The target was the HTH-type transcriptional regulator YczG, or possibly one domain of it. Its site was a largely hydrophobic surface, formed by helices and adjoining loops from near both ends of the chain. The binder was a helical minibinder of 71 residues.

Target sequence: MRIPSHPARRDIQLSGVFHALSDPARLAIVAQLGADGERYCSELDVRLSKSTLSHHLKVLREAGVTWTRIDGTRRLTALRRDDLDALFPGLLPAVLGAAAQPAGGA

Starting binder: GEAEAAETRRNLREARRMIKELGEREEKRDLARQFYEFYLDLKRKAKSEDAAERKMMRIQLGILLKLLAAQ

In silico complex, binder last:
Amino acid sequence: MRIPSHPARRDIQLSGVFHALSDPARLAIVAQLGADGERYCSELDVRLSKSTLSHHLKVLREAGVTWTRIDGTRRLTALRRDDLDALFPGLLPAVLGAAAQPAGGA
Amino acid sequence: GEAEAAETRRNLREARRMIKELGEREEKRDLARQFYEFYLDLKRKAKSEDAAERKMMRIQLGILLKLLAAQ
Repeated sequence: MRIPSHPARRDIQLSGVFHALSDPARLAIVAQLGADGERYCSELDVRLSKSTLSHHLKVLREAGVTWTRIDGTRRLTALRRDDLDALFPGLLPAVLGAAAQPAGGA
Repeated sequence: GEAEAAETRRNLREARRMIKELGEREEKRDLARQFYEFYLDLKRKAKSEDAAERKMMRIQLGILLKLLAAQ
């Protein structure tokens, strides 16, 4: 199994991030990762074939939106929250707000 | 529809205005340039013949506006 490659923080481009987020499935993936921490790829509820999901995860990873870590034969994915917050303050809240309904206040 | 197109035009104008204001701050000039490039892409997609592309553009424009407001 190949080790996933990731861009360094300084190589993450805003245009690449927005391109990665230009797809409804990728927005849904990000929304799920925003609600929880690290997730096995099999736990993502996106109603996609394994090959289609793998493609979307690769796009997110190569843009610098997500980390992918190998755990045996399985993959874990999480948002690169610290990197994205440092580079583009406000980006993740805006994206997560657009991708999911806000939780009700009480 | 026409209501969606009118809203899109208003939102594009607002985003352009906010990007210009951001770029007047020297420490934000590079960030404003990056937002302007994204804005141009959204403006082009607003004229797309593909309805799915226009719908995604509207979502992304909403994201851009919120991000600009947070600056």

Every verdict on binding came from a prediction of the interface, so structures and outcomes alike were computed rather than measured.

## Variant 1: Glu2Pro + Leu67Phe

Binder Glu2, in helix 1, had no stable target contact, while Leu67, in helix 3, lay against target Phe18, Gly90 and Leu91. With both substitutions applied, binding was predicted to weaken greatly, and the starting design remained the running best.

Phe67 met target Leu14, Phe88 and Leu91, and binder Gln71 lost its hydrogen bond to the target's Pro89 backbone. The ring may have displaced the binder's tail, though its effect could not be separated from the proline's.

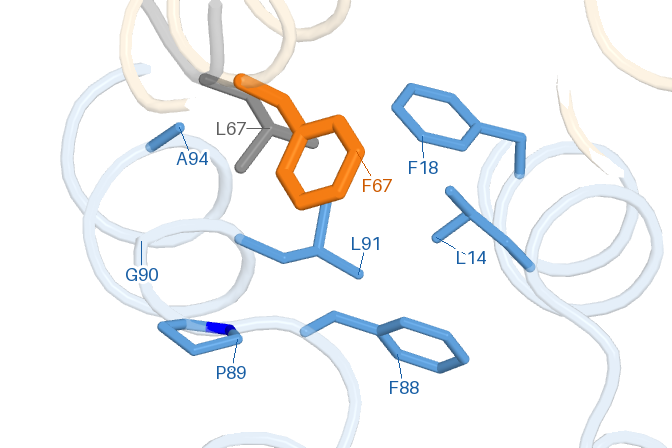
Leu67Phe, with the old side chain gray, the new one orange, and target residues including Leu14, Phe18, Phe88 and Leu91 blue. Each close-up shows one of several predicted models, with close polar atoms joined by dashes; the description keeps to bonds found in a majority of the models.

## Variant 2: Phe35Ala

Binder Phe35, in helix 2, rested on target Leu14. As I read the prediction, Phe35Ala was a large gain for binding, and it became the running best.

Ala35 only grazed Leu14, but binder Leu67 now reached that residue, binder Leu31 met target Phe88, and binder Gln60 settled against target Phe18. Removing the bulky ring probably let the surrounding side chains fit more closely.

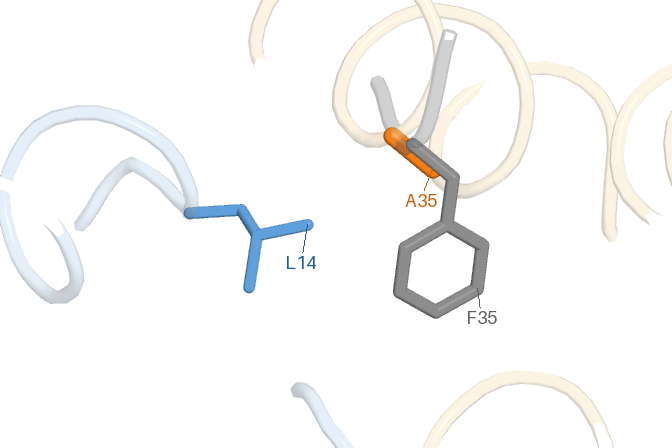
Phe35Ala beside target Leu14.

## Variant 3: Leu31Tyr + Lys66Thr

Binder Leu31, in helix 2, touched target Phe88, and Lys66, in helix 3, touched target Ala94. Judged against the running best, this variant's modelled hold was far looser.

Both contacts survived, and Tyr31 added target Leu14, but binder Gln60 and Ile63 came away from target Phe18. Tyrosine may have crowded the interface, or the β-branched threonine may have suited its helix poorly. Neither was tested alone.

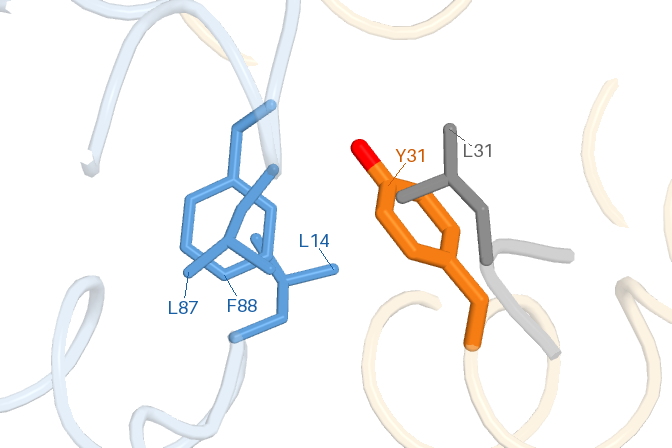
Leu31Tyr with target Leu14, Leu87 and Phe88.

## Variant 4: Gln71Trp

Gln71, the binder's last residue, hydrogen-bonded to the backbone of target Pro89. It seemed that Gln71Trp left predicted affinity much lower.

Trp71 kept that bond and reached target Leu14 and Phe88, while binder Leu67 gave up those same two residues and moved to target Phe18. The indole apparently competed for a surface that leucine already covered well.

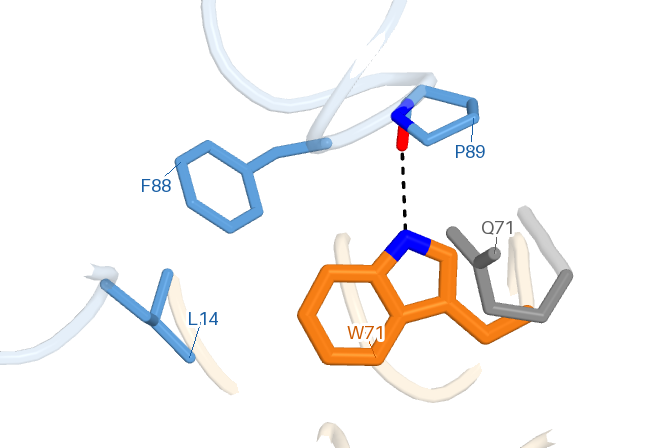
Gln71Trp with target Leu14, Phe88 and Pro89.

## Variant 5: Gln60Asn

Binder Gln60, in helix 3, hydrogen-bonded to the backbone of target Phe18 and lay against Phe18 and Ser22. Set against the running best, the variant was computed to be an inferior binder.

Asn60 still touched Phe18 but bonded to Ser22 instead. Being one methylene shorter, it probably could not reach the backbone in this arrangement.

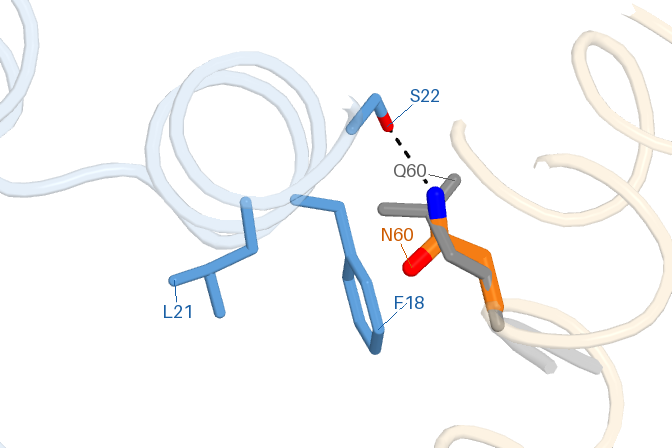
Gln60Asn with target Phe18, Leu21 and Ser22.

## Variant 6: Gln34Ile + Phe38Met

In binder helix 2, Gln34 touched target Leu14 and bonded to its backbone, while Phe38 met target Phe18. When the pair was applied, the modelled interaction weakened sharply.

Ile34 stayed on Leu14 without the bond, Met38 touched both Leu14 and Phe18, and binder Leu31 lost target Phe88. A branched isoleucine or a flexible methionine could have unsettled helix 2, but the blame could not be divided.

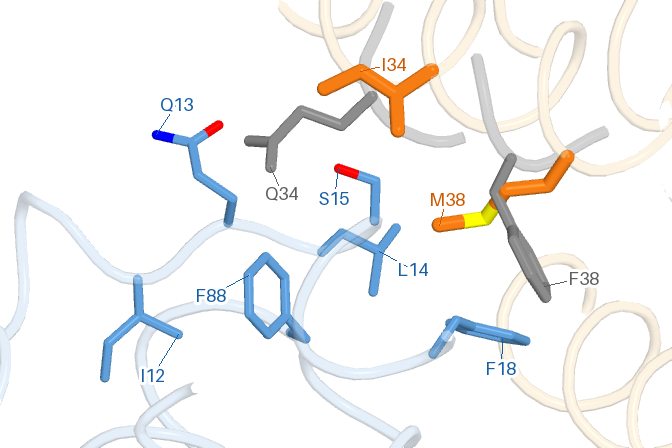
Gln34Ile + Phe38Met near target Leu14, Ser15, Phe18 and Phe88.

## Variant 7: Gln34Arg

Binder Gln34, with its contact and backbone bond to target Leu14, was next replaced alone. To my eye, the prediction made Gln34Arg a large loss for binding.

Arg34 still touched Leu14 but made no hydrogen bond, and nothing else changed. A long, charged side chain may have been hard to accommodate beside this nonpolar patch, although the contacts did not account for so large a drop.

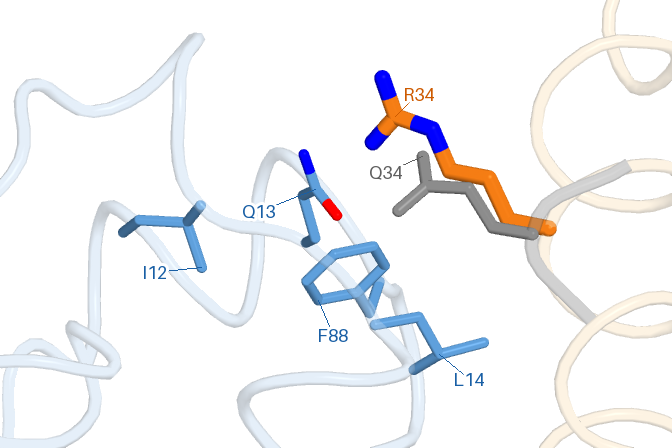
Gln34Arg with target Ile12, Gln13, Leu14 and Phe88.

## Variant 8: Met56Tyr

Binder Met56, in helix 3, stretched across target Ser22, Asp23 and Pro24. Compared with the running best, Met56Tyr had a much looser predicted grip.

Tyr56 retained only Pro24, and binder Gln60 no longer pressed against target Phe18. Flexible methionine likely followed this turn of the target chain in a way that a rigid ring could not.

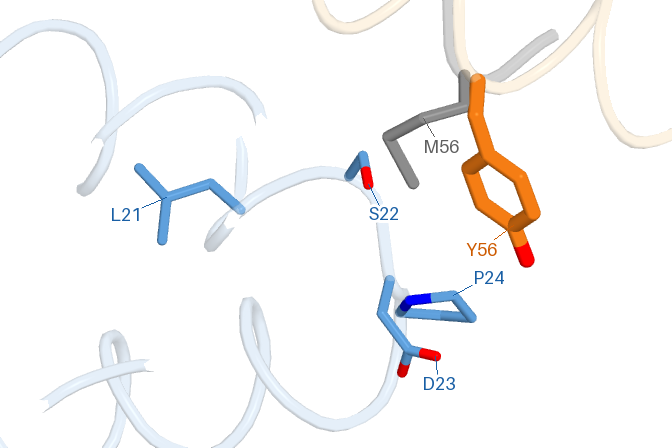
Met56Tyr with target Leu21, Ser22, Asp23 and Pro24.

## Variant 9: Leu64Tyr

Binder Leu64, in helix 3, only brushed target Phe18. Leu64Tyr appeared to leave the expected affinity lower.

Tyr64 made fuller contact with Phe18 and nothing was lost, so the contacts did not explain the result. One possibility was the cost of fitting a larger ring and its hydroxyl into nonpolar surroundings.

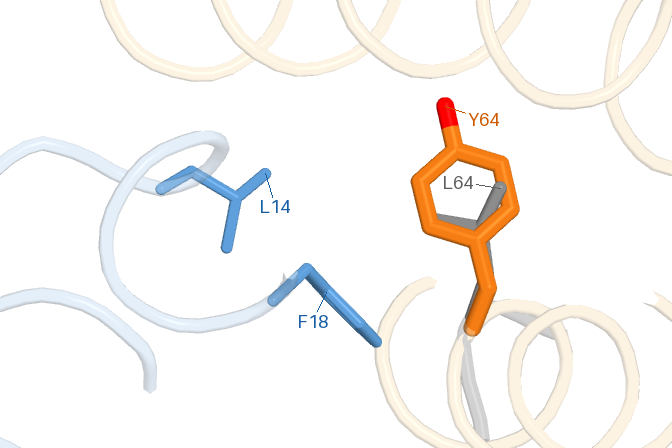
Leu64Tyr beside target Leu14 and Phe18.

## Variant 10: Leu31Trp + Leu67Ile

Binder Leu31 sat against target Phe88, and binder Leu67 against target Leu14, Phe88 and Leu91. Weighed against the running best, this variant's predicted binding proved far inferior.

Trp31 moved to Leu14 and Ile67 to target Phe18 and Leu91, leaving neither on Phe88. Binder Gln60 and Ile63 lost Phe18, while binder Gln34 gained hydrogen bonds to target Gln13 and Ser15. The pair probably spoiled the hydrophobic fit by more than those bonds could repay.

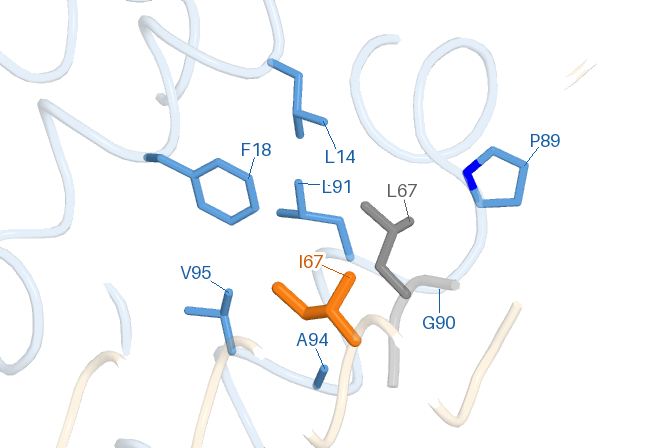
Leu67Ile near target Leu14, Phe18 and Leu91.

## Variant 11: Leu31Lys

Binder Leu31, the neighbor of target Phe88, was then changed by itself. With Leu31Lys applied, binding was expected to persist about unchanged, and leucine was retained.

Lys31 traded the Phe88 contact for a hydrogen bond to the target's Leu87 backbone. Binder Gln34, Gln60 and Ile63 rearranged just as in variant 10, so that rearrangement alone was unlikely to explain the earlier loss. Here the new bond may have offset the lost packing.

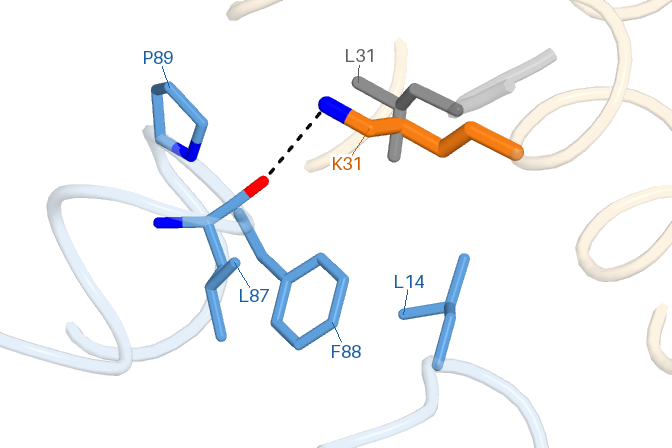
Leu31Lys with target Leu14, Leu87, Phe88 and Pro89.

## Variant 12: Gln60Trp + Ile63Met

Binder Gln60 engaged target Phe18 and Ser22, and Ile63, one turn along helix 3, nestled among target Phe18, Ala94, Val95 and Ala98. I took the computed result for this pair as a heavy loss for binding.

Trp60 added contact with target Leu21 but lacked the bond to the Phe18 backbone, and Met63 lost Phe18. Either substitution could have been responsible.

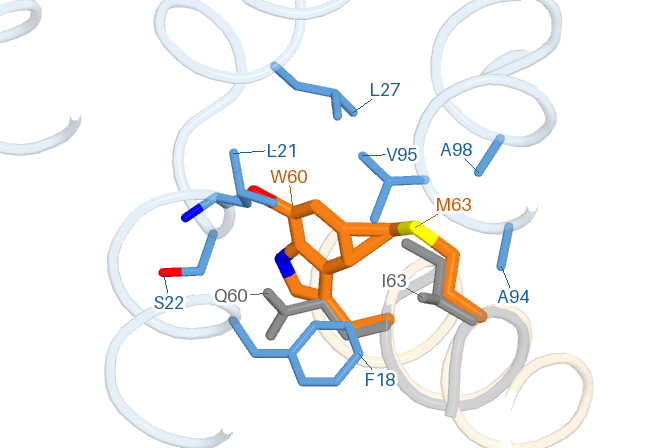
Gln60Trp + Ile63Met near target Phe18, Leu21, Ser22, Ala94, Val95 and Ala98.

## Variant 13: Gln71Val

Binder Gln71 tied the end of the chain to the backbone of target Pro89. Next to the running best, Gln71Val held the target far more loosely in the model.

Val71 touched Pro89 without bonding to it, which suggested that nonpolar contact was a poor replacement. Since tryptophan had kept the bond and still fared badly, glutamine's slim shape probably mattered along with its polarity.

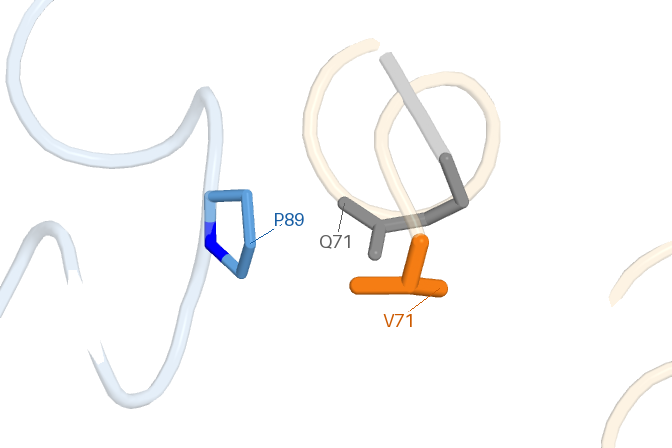
Gln71Val beside target Pro89.

## Variant 14: Phe38Val + Glu49Lys

Binder Phe38 leaned on target Phe18, whereas Glu49, in a binder loop, made no lasting target contact. The pair seemed to leave predicted affinity higher, and both substitutions joined Phe35Ala in the running best.

Although smaller, Val38 touched target Leu14, Ser15 and Phe18. Binder Gln60 gained a bond to the target's Leu21 backbone, and binder Leu64 closed onto Phe18. Lys49 still had no steady contact. Closer seating around valine was the likelier explanation, but a contribution from the charge reversal could not be excluded.

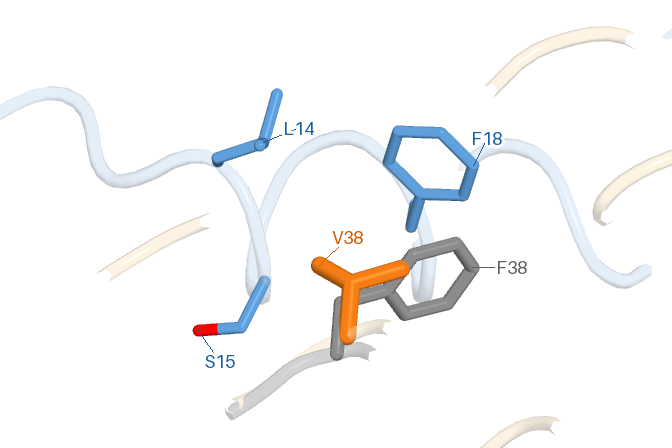
Phe38Val with target Leu14, Ser15 and Phe18.

## Variant 15: Ala70Phe

Binder Ala70, at the end of helix 3, skimmed target Pro89 and Gly90. When Ala70Phe was set against the new running best, their computed binding was essentially indistinguishable, and alanine stayed.

Phe70 lay more fully on both residues. Covering this loop, probably at the rim of the site, seemed to add little.

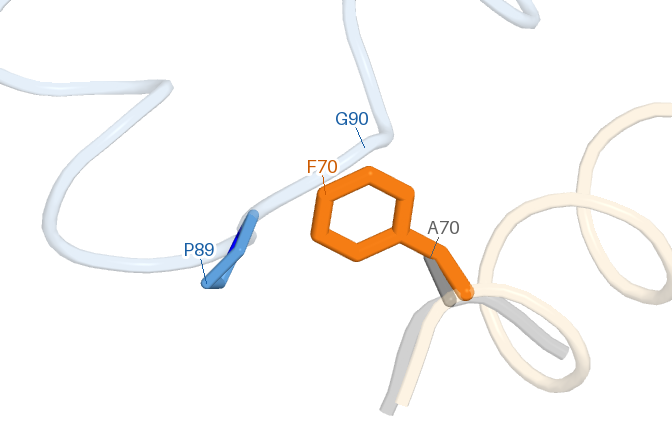
Ala70Phe beside target Pro89 and Gly90.

## Variant 16: Gln60Asn

Binder Gln60 now bonded to the backbones of both target Phe18 and Leu21, and still touched Ser22. With Gln60Asn applied to this background, predicted binding stayed about level, and glutamine was kept.

Asn60 exchanged the Leu21 bond for one to Ser22 and, unlike in variant 5, preserved the Phe18 bond. Binder Met56 also picked up target Asp23. The repacked interface may have brought the backbone within reach of the shorter amide.

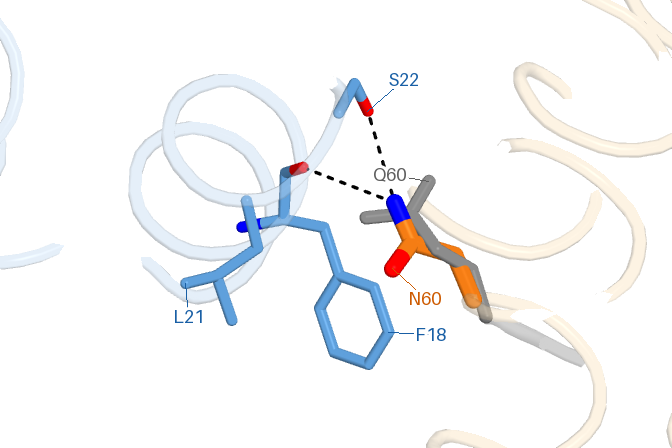
Gln60Asn near target Phe18, Leu21 and Ser22.

## Variant 17: Gln34Ala

Binder Gln34 still lay on target Leu14 and bonded to its backbone. As I saw it, Gln34Ala was a non-event for predicted binding, and it was not carried forward.

Ala34 kept the contact without the bond, which therefore looked dispensable, at least in this background. That pointed toward bulk or charge as the trouble with arginine in variant 7.

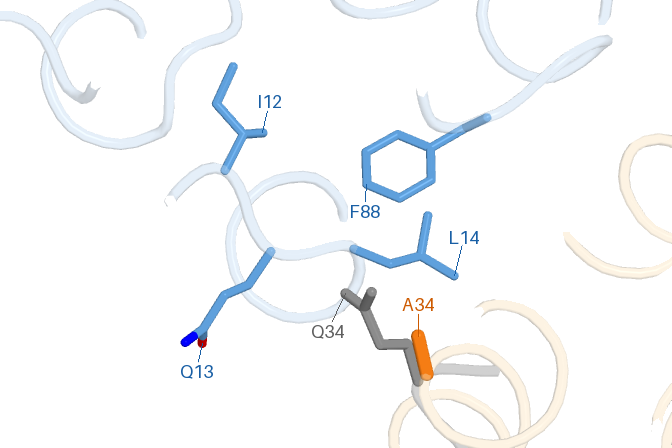
Gln34Ala with target Ile12, Gln13, Leu14 and Phe88.

## Variant 18: Lys55Met

Binder Lys55, in helix 3, touched Ala103 in the target's tail. Judged against the running best, the variant's modelled hold was neither firmer nor looser, so lysine remained.

Met55 found no stable partner on the target, which implied that this peripheral contact had been worth little.

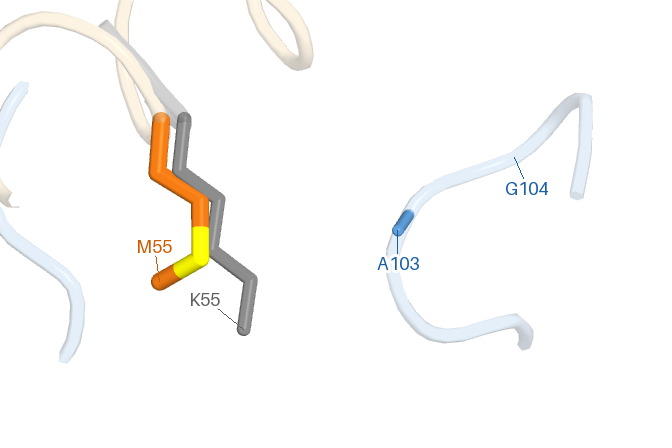
Lys55Met beside target Ala103 and Gly104.

## Variant 19: Ile63Tyr

Binder Ile63 bridged target Phe18 and the target helix bearing Ala94, Val95 and Ala98. Ile63Tyr appeared to leave computed affinity far lower.

The binder shifted on the target. Tyr63 kept Phe18 but moved to target Phe88 through Leu91, bonding to the Phe88 and Pro89 backbones. New hydrogen bonds formed elsewhere too, yet binder Leu31, Gln34 and Met56 lost their packing with target Phe88, Leu14 and Ser22, respectively. Tyrosine was probably too large for isoleucine's niche and forced a poorer arrangement.

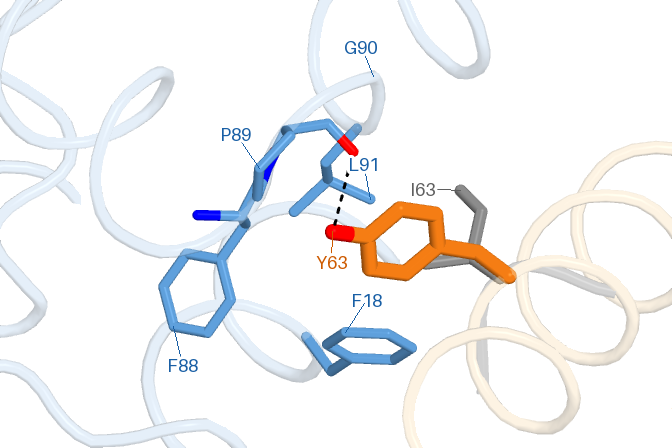
Ile63Tyr, with the old binder laid onto the new pose, near target Phe18, Phe88, Pro89, Gly90 and Leu91.

## The best design and what the predictions favored

Variant 14 ranked best overall. It carried Phe35Ala + Phe38Val + Glu49Lys and was predicted to bind far better than the start, with a confidently modelled interface.

Final binder: GEAEAAETRRNLREARRMIKELGEREEKRDLARQAYEVYLDLKRKAKSKDAAERKMMRIQLGILLKLLAAQ

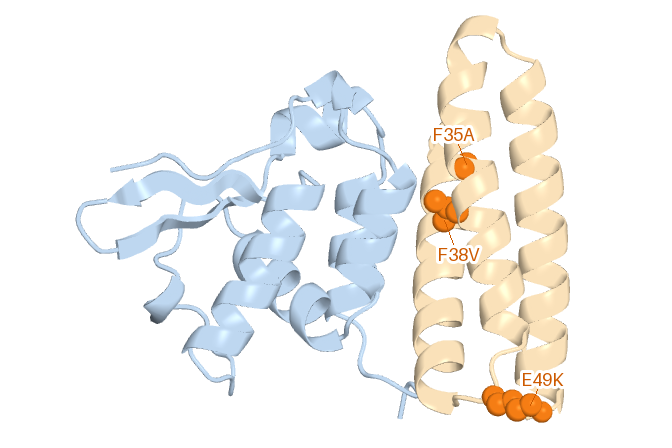
The whole final complex, with the target pale blue, the binder pale orange, and side chains that differ from the start as orange spheres.

The predictions favored compact nonpolar side chains against the target's hydrophobic patch around Leu14, Phe18 and Phe88. On binder helix 2, that meant alanine at 35 and probably valine at 38, which was tested only alongside Lys49. On helix 3, they favored Ile63 between target Phe18 and Val95, Leu64 beside Phe18, Leu67 across target Leu14, Phe88 and Leu91, and a flexible Met56 over target Ser22 and Pro24.

The preferred polar contacts were hydrogen bonds to the target backbone, from binder Gln60 to Phe18 and Leu21 and from binder Gln71 to Pro89. Asparagine served at 60 only in the later background. The binder also tolerated lysine at 31, alanine at 34, methionine at 55 and phenylalanine at 70, each without benefit.

The main thing to avoid was added bulk within the interface. Aromatic residues at binder positions 56, 63, 64 and 71 each lowered predicted binding, as did arginine at 34, and the smaller, nonpolar valine at 71 did so too. Extra contacts alone were a poor guide, and the predictions seemed to reward side chains that let both binder helices sit against the target together.